The target was the ribonuclease P protein component.

Target sequence: MHKKLRLRNRADFNRIYRFGKSFANRQLVVYWSNKPDIERFRLGVSASKKIGNAVVRNRMRRLLKEIVRLHEAEIRDHVDLILIVRSGAVGMEYKELEKSVLHVLRKASLLRASGR

Starting nanobody sequence, numbered sequentially like the target: EVQLLESGGGLVQPGGSLRLSCAASGFSLSSYQMSWVRQAPGKGPEWVSGIIEEFGITYYADSVQGRFTISRDNSKNTLYLQMNSLRAEDTAVYYCARRQIVSEDSDEPQEGTFSRGQGTLVTVSS

Structure prediction before any mutation:
């Protein structure tokens, strides 16, 4: 993920948790908030100690970042979003996790309608 | 029936400390996004702090960061707000609040529900 597409500040995460909308499936939660003053989107990823050790958490974060990077053109503009790993995602391979990511993003209306 | 009961408010001098409690019944605190909100006299509600237990997340308004700590005791199904270094501007009625995370995995209609208690008054005055 390019640095300009990453949520980095604690204040930004707090604002999204506080004011944003959320949607969950068994593997993931997405929190998001409109951000009209950015061109595209910004992504945060979160994996708590409850889902596993540092190796597990780092793997899950890397997979989520890569999935979103490869689908970057499909994500709508002017939004901040946070993907949170739930225990149901631990141990999933890329293809299954990719399906779950696209599922939560589609249900949250965070994907462009058509055209890739 | 979902119920939230705040307690622990009172009169305290500037620089002092208080610990607020929110006893929950009818649901488990660990399954919901919980928060503290306050309302000063003549003002609108101001969000103070939140906790998302499943994900181990705690977060705070800038005005209270470093002074207030949100926590819970799951065995008592009780949410806490530890307030240190209190200031006159912290004077307010404090409410605990619950927010449900919406999920389509259960085929339920998408609706966030929001519940709060009656509040507990905190007065910070010399």
């Amino acid at each position: 993920m390019h640095k300009k597409l990453r949520l980095r500040n604690r204040a930004d995460f707090n604002r999204i948790y506080r004011f944003g909308k959320s949607f969950a499936n068994r593997q993931l939660v997405v929190y998001w908030s409109n951000k009209p003053d950015i061109e595209r989107f910004r992504l945060g990823v979160s994996a708590s100690k409850k889902i596993g050790n540092a190796v597990v958490r780092n793997r899950m974060r890397r997979l989520l970042k890569e999935i979103v990077r490869l689908h970057e053109a499909e994500i709508r503009d002017h939004v901040d979003l946070i993907l949170i790993v739930r225990s149901g995602a631990v141990g999933m391979e890329y293809k299954e996790l990719e399906k779950s990511v696209l599922h939560v993003l589609r249900k949250a209306s965070l994907l462009r309608a058509s055209g890739r | 029936e979902v119920q939230l009961l705040e307690s622990g408010g009172g009169l305290v001098q500037p620089g002092g400390s208080l610990r607020l409690s929110c006893a929950a019944s009818g649901f488990s605190l660990s399954s919901y996004q919980m928060s503290w909100v306050r309302q000063a006299p003549g003002k609108g509600p101001e969000w103070v702090s939140g906790i998302i237990e499943e994900f181990g997340i705690t977060y705070y308004a800038d005005s209270v960061q470093g002074r207030f700590t949100i926590s819970r005791d799951n065995s008592k199904n009780t949410l806490y707000l530890q307030m240190n270094s209190l200031r006159a501007e912290d004077t307010a009625v404090y409410y605990c609040a619950r927010r449900q995370i919406v999920s389509e995995d259960s085929d339920e209609p998408q609706e966030g529900t929001f519940s709060r208690g009656q509040g507990t008054l905190v007065t910070v005055s010399s």

All structures and binding effects described here were predicted by computation, and none was measured experimentally.

The first variant, Phe55Tyr in the binder's CDR2, ranked far better than the starting design and became the baseline. The phenylalanine had rested against target Val29, Ile84 and Arg86. In a shifted pose, the tyrosine kept Val29 and Arg86 but exchanged Ile84 for Tyr31. Binder Trp47 also reached target Asn14, and binder Arg72 was no longer near the similarly charged target Lys50. A ring with a polar tip may have suited this partly hydrophobic, partly polar patch, though the benefit could also have come from the new pose.

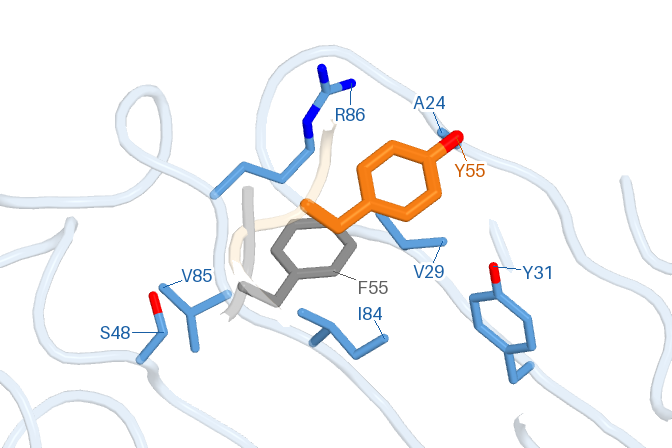
Phe55Tyr, with the old side chain in gray, the new one in orange and target residues, including Val29, Tyr31, Ile84 and Arg86, in blue. Throughout, dashed lines are the polar contacts of just the one model drawn; the text follows the consensus of the predictions, so the two can differ.

Ser103Thr and Glu104Pro, both in CDR3, together strengthened the modelled interaction and were carried forward. Glu104 had by then only grazed target Lys21, whereas proline lay against target Phe23 and Trp32. Thr103 brushed target Lys21 and Ser22, where serine had made no lasting contact, and binder Val102 gained contact with Lys21. Proline can stiffen a loop and offer a nonpolar face to aromatic rings, a plausible explanation, although neither mutation was tested alone.

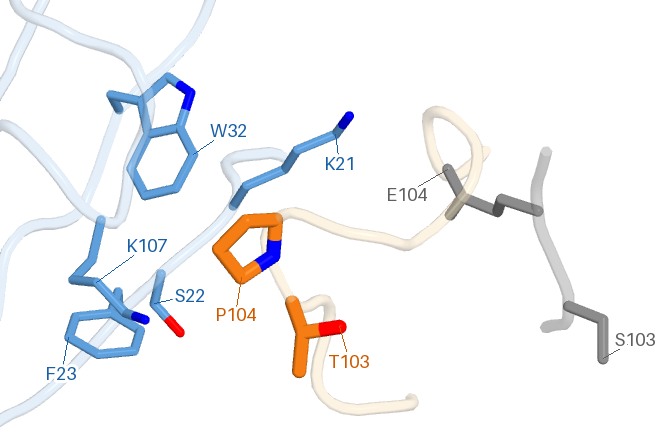
Ser103Thr and Glu104Pro near target Lys21, Ser22, Phe23 and Trp32, with the old binder overlaid on the new pose.

Combining Tyr55Glu with Ile101Tyr in CDR3 gave a far poorer predicted binder, and the baseline stood. No reliable pose emerged, so the new contacts were unknown. Glutamate put a charge in place of the ring that had covered target Val29, Tyr31 and Arg86, while tyrosine added bulk where isoleucine had only skimmed target Ser22. Either change could have disrupted the fit.

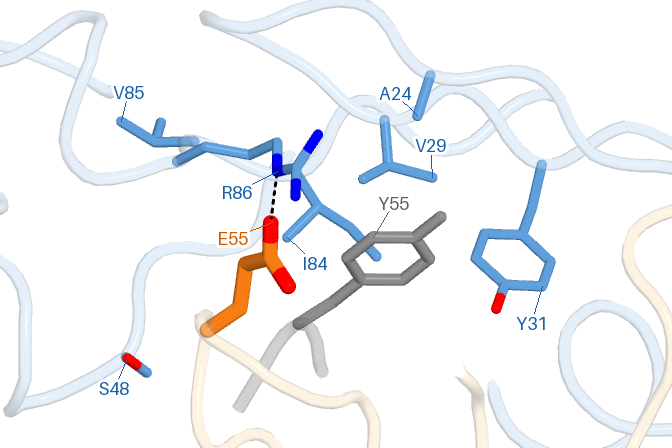
Tyr55Glu with target Val29, Tyr31, Ile84 and Arg86.

The variant carrying Tyr55Trp, Ile57Leu and Arg99Tyr ranked far worse and was discarded. It could not be placed on the target with confidence. In the baseline, Ile57 of CDR2 had lain against target Tyr17 and Ile84, and Arg99 of CDR3 had hydrogen bonded to the target backbone at Tyr17, Arg18 and Gly20 while touching Phe19. Tyrosine cannot reproduce arginine's spread of hydrogen bond donors, but the larger ring at 55 or the altered branching at 57 might also have been responsible.

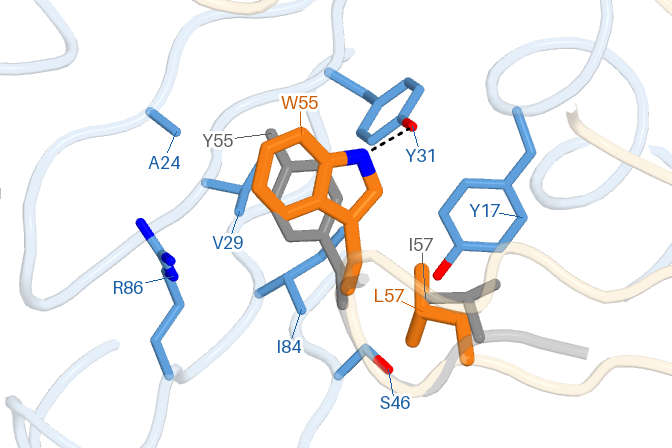
Tyr55Trp and Ile57Leu with target Tyr17, Val29, Tyr31, Ile84 and Arg86.

Gln110Val in CDR3 was predicted to be harmless but brought no gain, so the baseline was unchanged. Neither side chain held a stable contact with the target, which probably explained the tolerance. A new hydrogen bond from the backbone of binder Pro104 to target Lys21 made no evident difference.

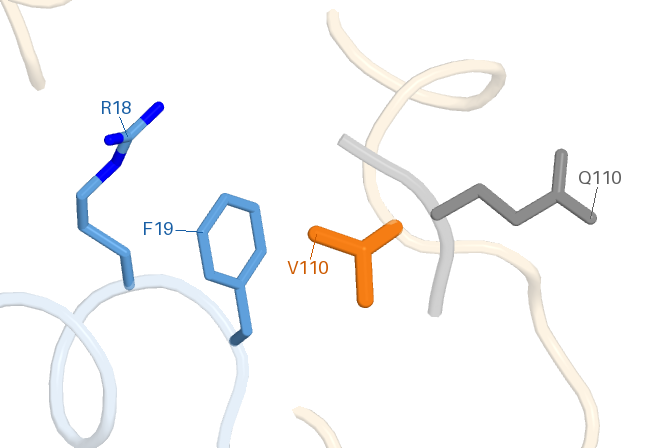
Gln110Val with target Arg18 and Phe19.

With Gly56Lys in CDR2 and Glu111Met in CDR3, the modelled interaction became weaker, and neither was kept. Glycine had lightly touched target Ser48 and Lys50, whereas lysine pressed against Lys50 and brought positive charges together. Methionine gave up the glutamate's salt bridge to target Arg18 and its contact with Phe19, and the bridge from binder Glu54 to target Arg86 also disappeared. Poorer charge matching with this basic surface was a likely cause, but the share of each mutation was unresolved.

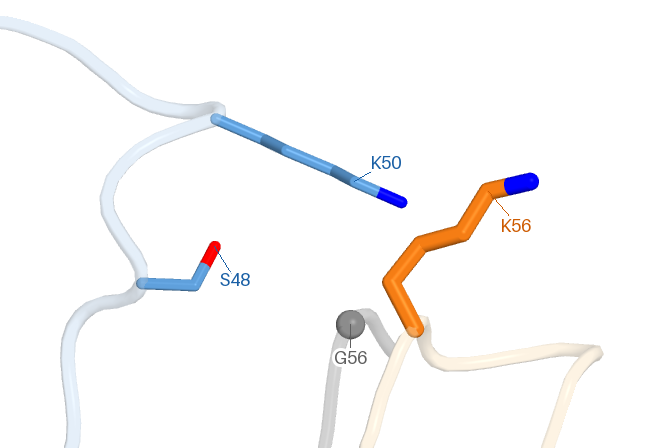
Gly56Lys with target Ser48 and Lys50.

Ile57Val ranked about level with the baseline and was not adopted. Valine, one carbon smaller but similarly branched, still met target Tyr17 and Ile84, and binder Tyr55 now reached Ile84 as well. The smaller hydrophobic side chain appeared sufficient here.

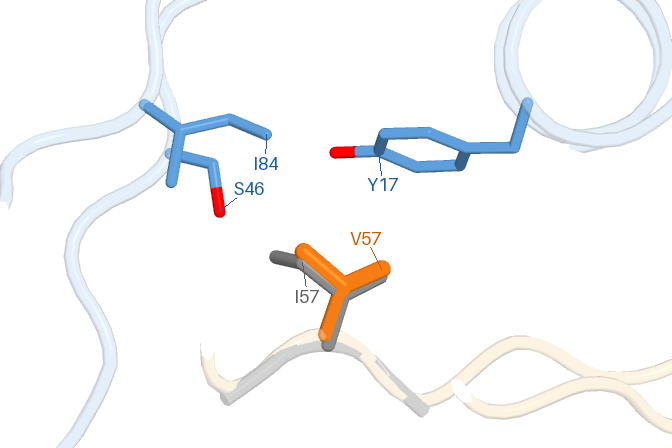
Ile57Val with target Tyr17, Ser46 and Ile84.

Together, Tyr55Trp, Arg99Val and Val102Tyr were predicted to be very harmful and were dropped. No dependable pose was obtained. Valine at 99 could not supply the arginine's side-chain hydrogen bonds, and larger rings were introduced both at 55 and at 102, where the CDR3 valine had touched target Lys21 and paired its backbone with Ser22. Lost bonding and crowding were both possible causes.

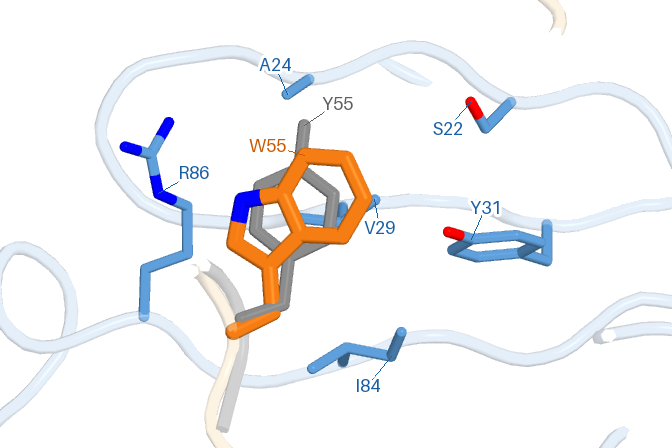
Tyr55Trp with target Ala24, Val29, Tyr31, Ile84 and Arg86.

A variant with Tyr55Asp, Gly56Ala and Glu111Tyr was a far poorer predicted binder and was set aside. Aspartate held none of the contacts of Tyr55, alanine leaned on target Ser48, and Tyr111 only brushed target Phe19 and Gly20. As the pose moved, binder Glu53 took over from Glu54 in bridging to target Arg86, and binder Asp62 lost its bridge to target Arg10. A short, charged side chain was probably ill suited to the patch around target Val29, though its effect was not isolated.

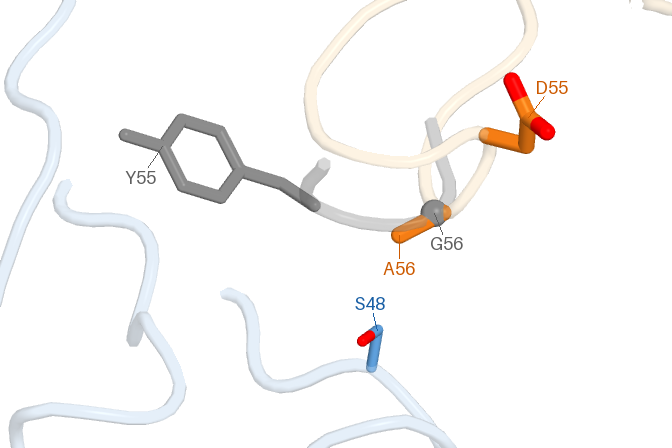
Tyr55Asp and Gly56Ala with target Ser48, the old binder overlaid on the new pose.

Glu111Ser alone left the modelled interaction about as strong as before and was not retained. Serine abandoned target Arg18 and Phe19 for Lys21 in a shifted pose, and binder Gln100 formed hydrogen bonds to target Gly20 and Ser22. Meanwhile, binder Tyr59 left target Arg18, and binder Val102 and Ser106 let go of target Lys21. The salt bridge at 111 thus appeared dispensable, perhaps because the new contacts compensated.

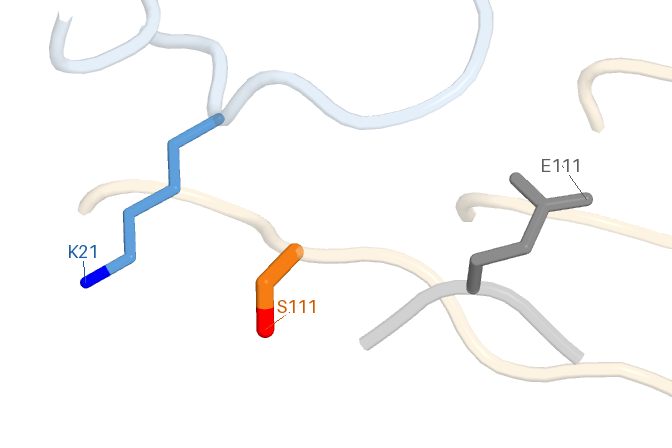
Glu111Ser with target Lys21, the old binder overlaid on the new pose.

Pairing Tyr59Leu in CDR2 with Pro104Trp made the modelled interaction much weaker, and the baseline remained. Tyrosine had spanned Asn14, Tyr17 and Arg18 on a target helix, but leucine reached only Tyr17. Despite its size, tryptophan merely grazed target Phe23, where proline had fitted against both Phe23 and Trp32. Binder Ile52 also lost target Tyr31, and binder Arg99 its bond to target Tyr17, suggesting that the disturbance spread beyond the mutated sites.

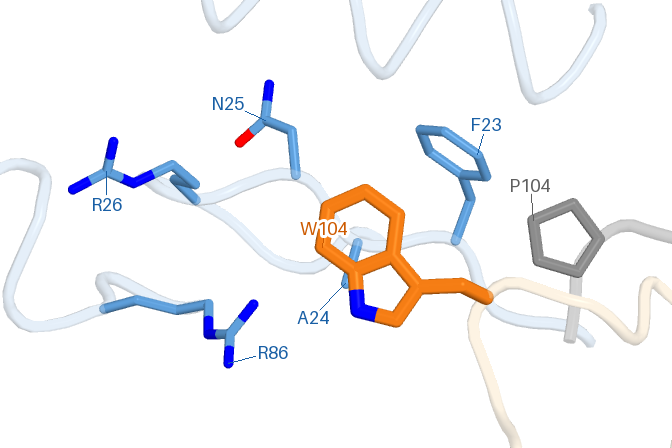
Pro104Trp near target Phe23, Ala24, Asn25 and Arg26, with the old binder overlaid on the new pose.

Gly56Pro with Arg99Tyr ranked far worse and was rejected. The variant had no trustworthy pose from which to read contacts. Proline restricts the backbone where glycine allows unusual turns, so it may have distorted CDR2, while the other mutation again removed the arginine that had bonded to the target backbone.

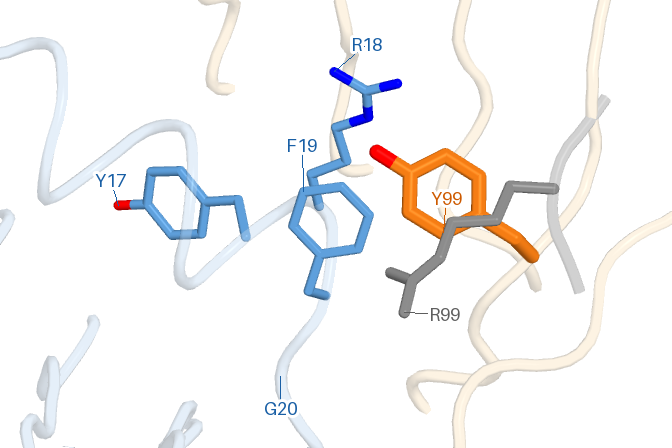
Arg99Tyr with target Tyr17, Arg18, Phe19 and Gly20.

Tyr55Phe, a return to the starting residue, was predicted to be strongly harmful, so tyrosine stayed. Phenylalanine kept target Val29 and Arg86 and made a backbone hydrogen bond to Ser48, but lost Tyr31 as the pose shifted. Binder Tyr59, Val102 and Ser106 shed the same contacts they had lost without penalty under Glu111Ser, so those losses were unlikely to be the whole cause. The exchange had now favored tyrosine in both directions, implicating its hydroxyl, although no hydrogen bond from that group was identified.

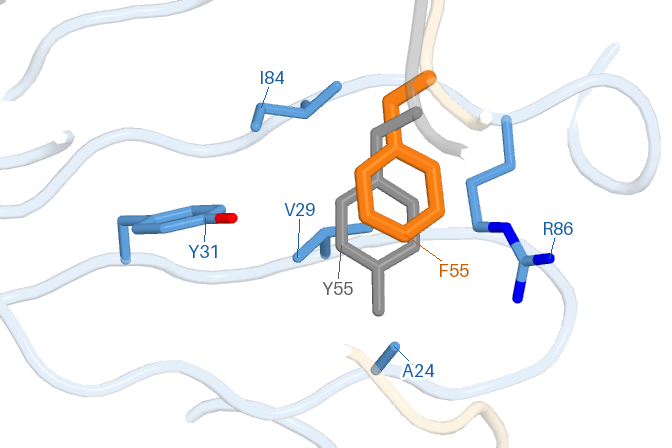
Tyr55Phe with target Val29, Tyr31, Ile84 and Arg86.

Thr103Val yielded a poorer predicted binder and was not kept. Threonine had made only glancing contact with target Lys21 and Ser22, and valine made none that persisted. So small a difference did not readily explain the result. Since the residues are similar in shape, the hydroxyl may have helped through solvation or loop conformation.

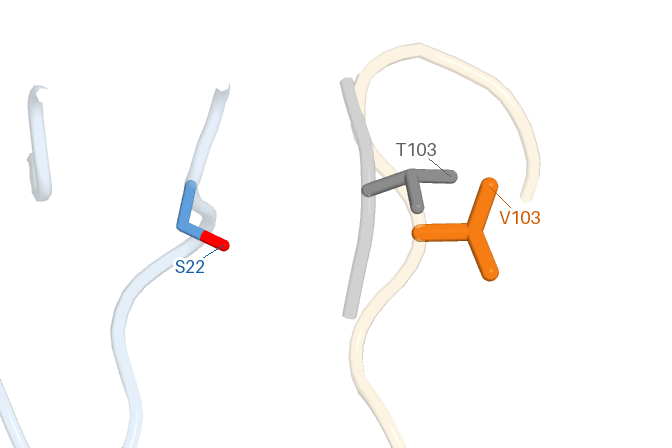
Thr103Val with target Ser22.

When Gln33Val in CDR1 accompanied Val102Glu, the design ranked far worse, leaving the baseline in place. Gln33 had hydrogen bonded to the backbone of target Tyr17, and Val102 had lain along target Lys21 and Ser22. Neither replacement engaged the target consistently. Valine lacks glutamine's polar amide, and glutamate may have favored solvent over the target strand, so either could have contributed.

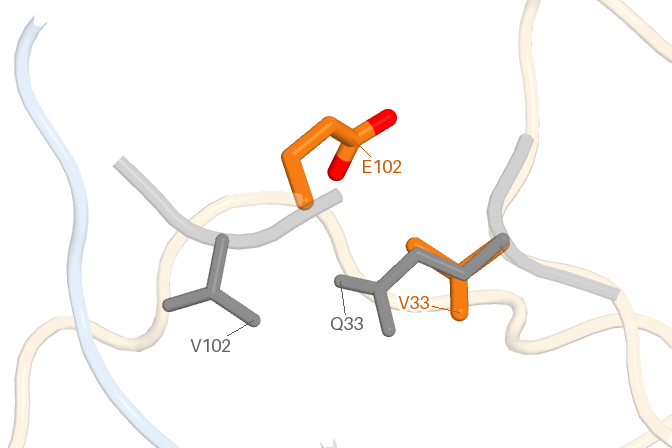
Gln33Val and Val102Glu, with the old binder overlaid on the new pose and no target residue close enough to be drawn.

Val102Pro, Gln110Val and Glu111Ser together produced a better predicted binder, which became the baseline. The pose shifted and CDR3 changed partners. Pro102 lay across target Ser22, Phe23 and Ala24, while Val110, at a previously unengaged position, took over the backbone pairing with Ser22. Ser111 met target Lys21 in place of Arg18 and Phe19, binder Pro104 reached target Asn25 and Arg26, and the backbone of binder Glu54 bonded to target Lys50. Among the losses was the contact of binder Tyr55 with target Tyr31, which was therefore not essential in this pose. Gln110Val and Glu111Ser had each been neutral alone, suggesting that the gain required the proline or cooperation among the mutations.

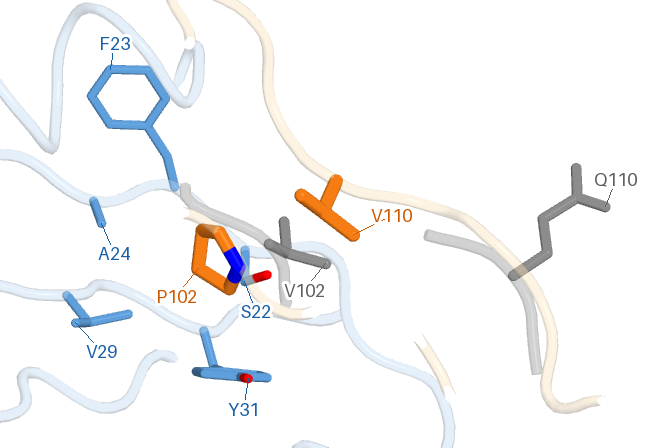
Val102Pro and Gln110Val near target Ser22, Phe23 and Ala24, with the old binder overlaid on the new pose.

Ile57Ser, combined with Asp107Gln in CDR3, greatly weakened the modelled interaction and was discarded along with it. Serine lost the isoleucine's hold on target Tyr17 and Ile84 and scarcely reached Ser48. The salt bridge from binder Asp107 to target Lys107 gave way to a backbone hydrogen bond, and binder Ser111 left target Lys21. Reduced hydrophobic packing and the missing charge pair were both plausible causes.

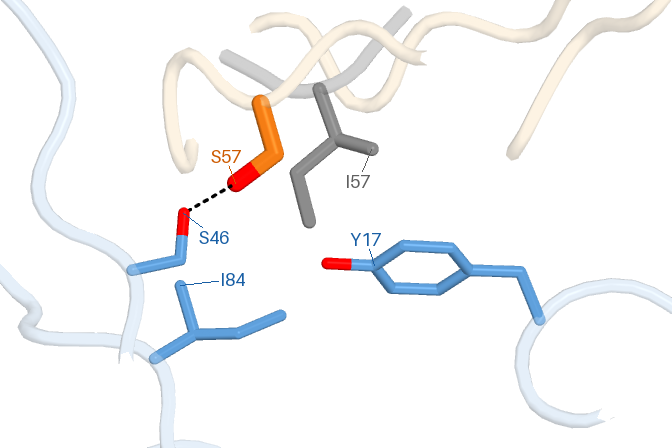
Ile57Ser with target Tyr17, Ser46 and Ile84.

The best design overall carried Phe55Tyr, Val102Pro, Ser103Thr, Glu104Pro, Gln110Val and Glu111Ser. It ranked far better than the starting nanobody, and its interface was predicted with confidence.

Final nanobody sequence: EVQLLESGGGLVQPGGSLRLSCAASGFSLSSYQMSWVRQAPGKGPEWVSGIIEEYGITYYADSVQGRFTISRDNSKNTLYLQMNSLRAEDTAVYYCARRQIPTPDSDEPVSGTFSRGQGTLVTVSS

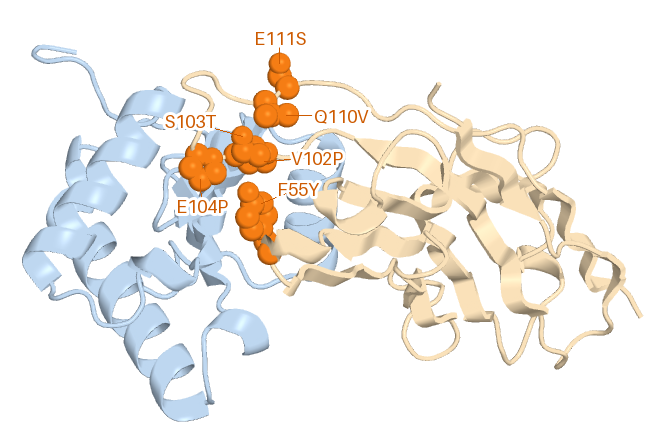
The whole final complex, with the target in pale blue, the binder in pale orange and the side chains that differ from the start as orange spheres.

Against this target, the predictions favored a CDR2 that laid aromatic and branched hydrophobic side chains over the strands and adjoining helix. The clearest preference was for tyrosine at binder position 55, against target Val29 and Arg86, where even phenylalanine ranked far worse. Isoleucine or valine served at 57, against target Tyr17 and Ile84, and the best design retained Ile52 and Tyr59 around that same target tyrosine. Binder Gln33 and Arg99 supplied hydrogen bonds to the target backbone, while binder Glu54, Asp62 and Asp107 paired with target Arg86, Arg10 and Lys107, respectively. In CDR3, the predictions favored threonine over valine at 103 and, as parts of combinations, prolines at 102 and 104 with Val110 and Ser111, which together followed the target from Lys21 to Arg26.

The predictions disfavored variants with an acidic residue or tryptophan at binder position 55, lysine or proline at 56, serine at 57, leucine at 59, glutamate or tyrosine at 102, or tryptophan at 104, as well as those lacking Gln33, Arg99 or Asp107. These mutations were tested only in combination, so each remained a suspected liability. Overall, the favored binder kept its hydrophobic cover and backbone hydrogen bonds, met basic target residues with acidic ones at several sites, and fitted compact CDR3 side chains along the target strand.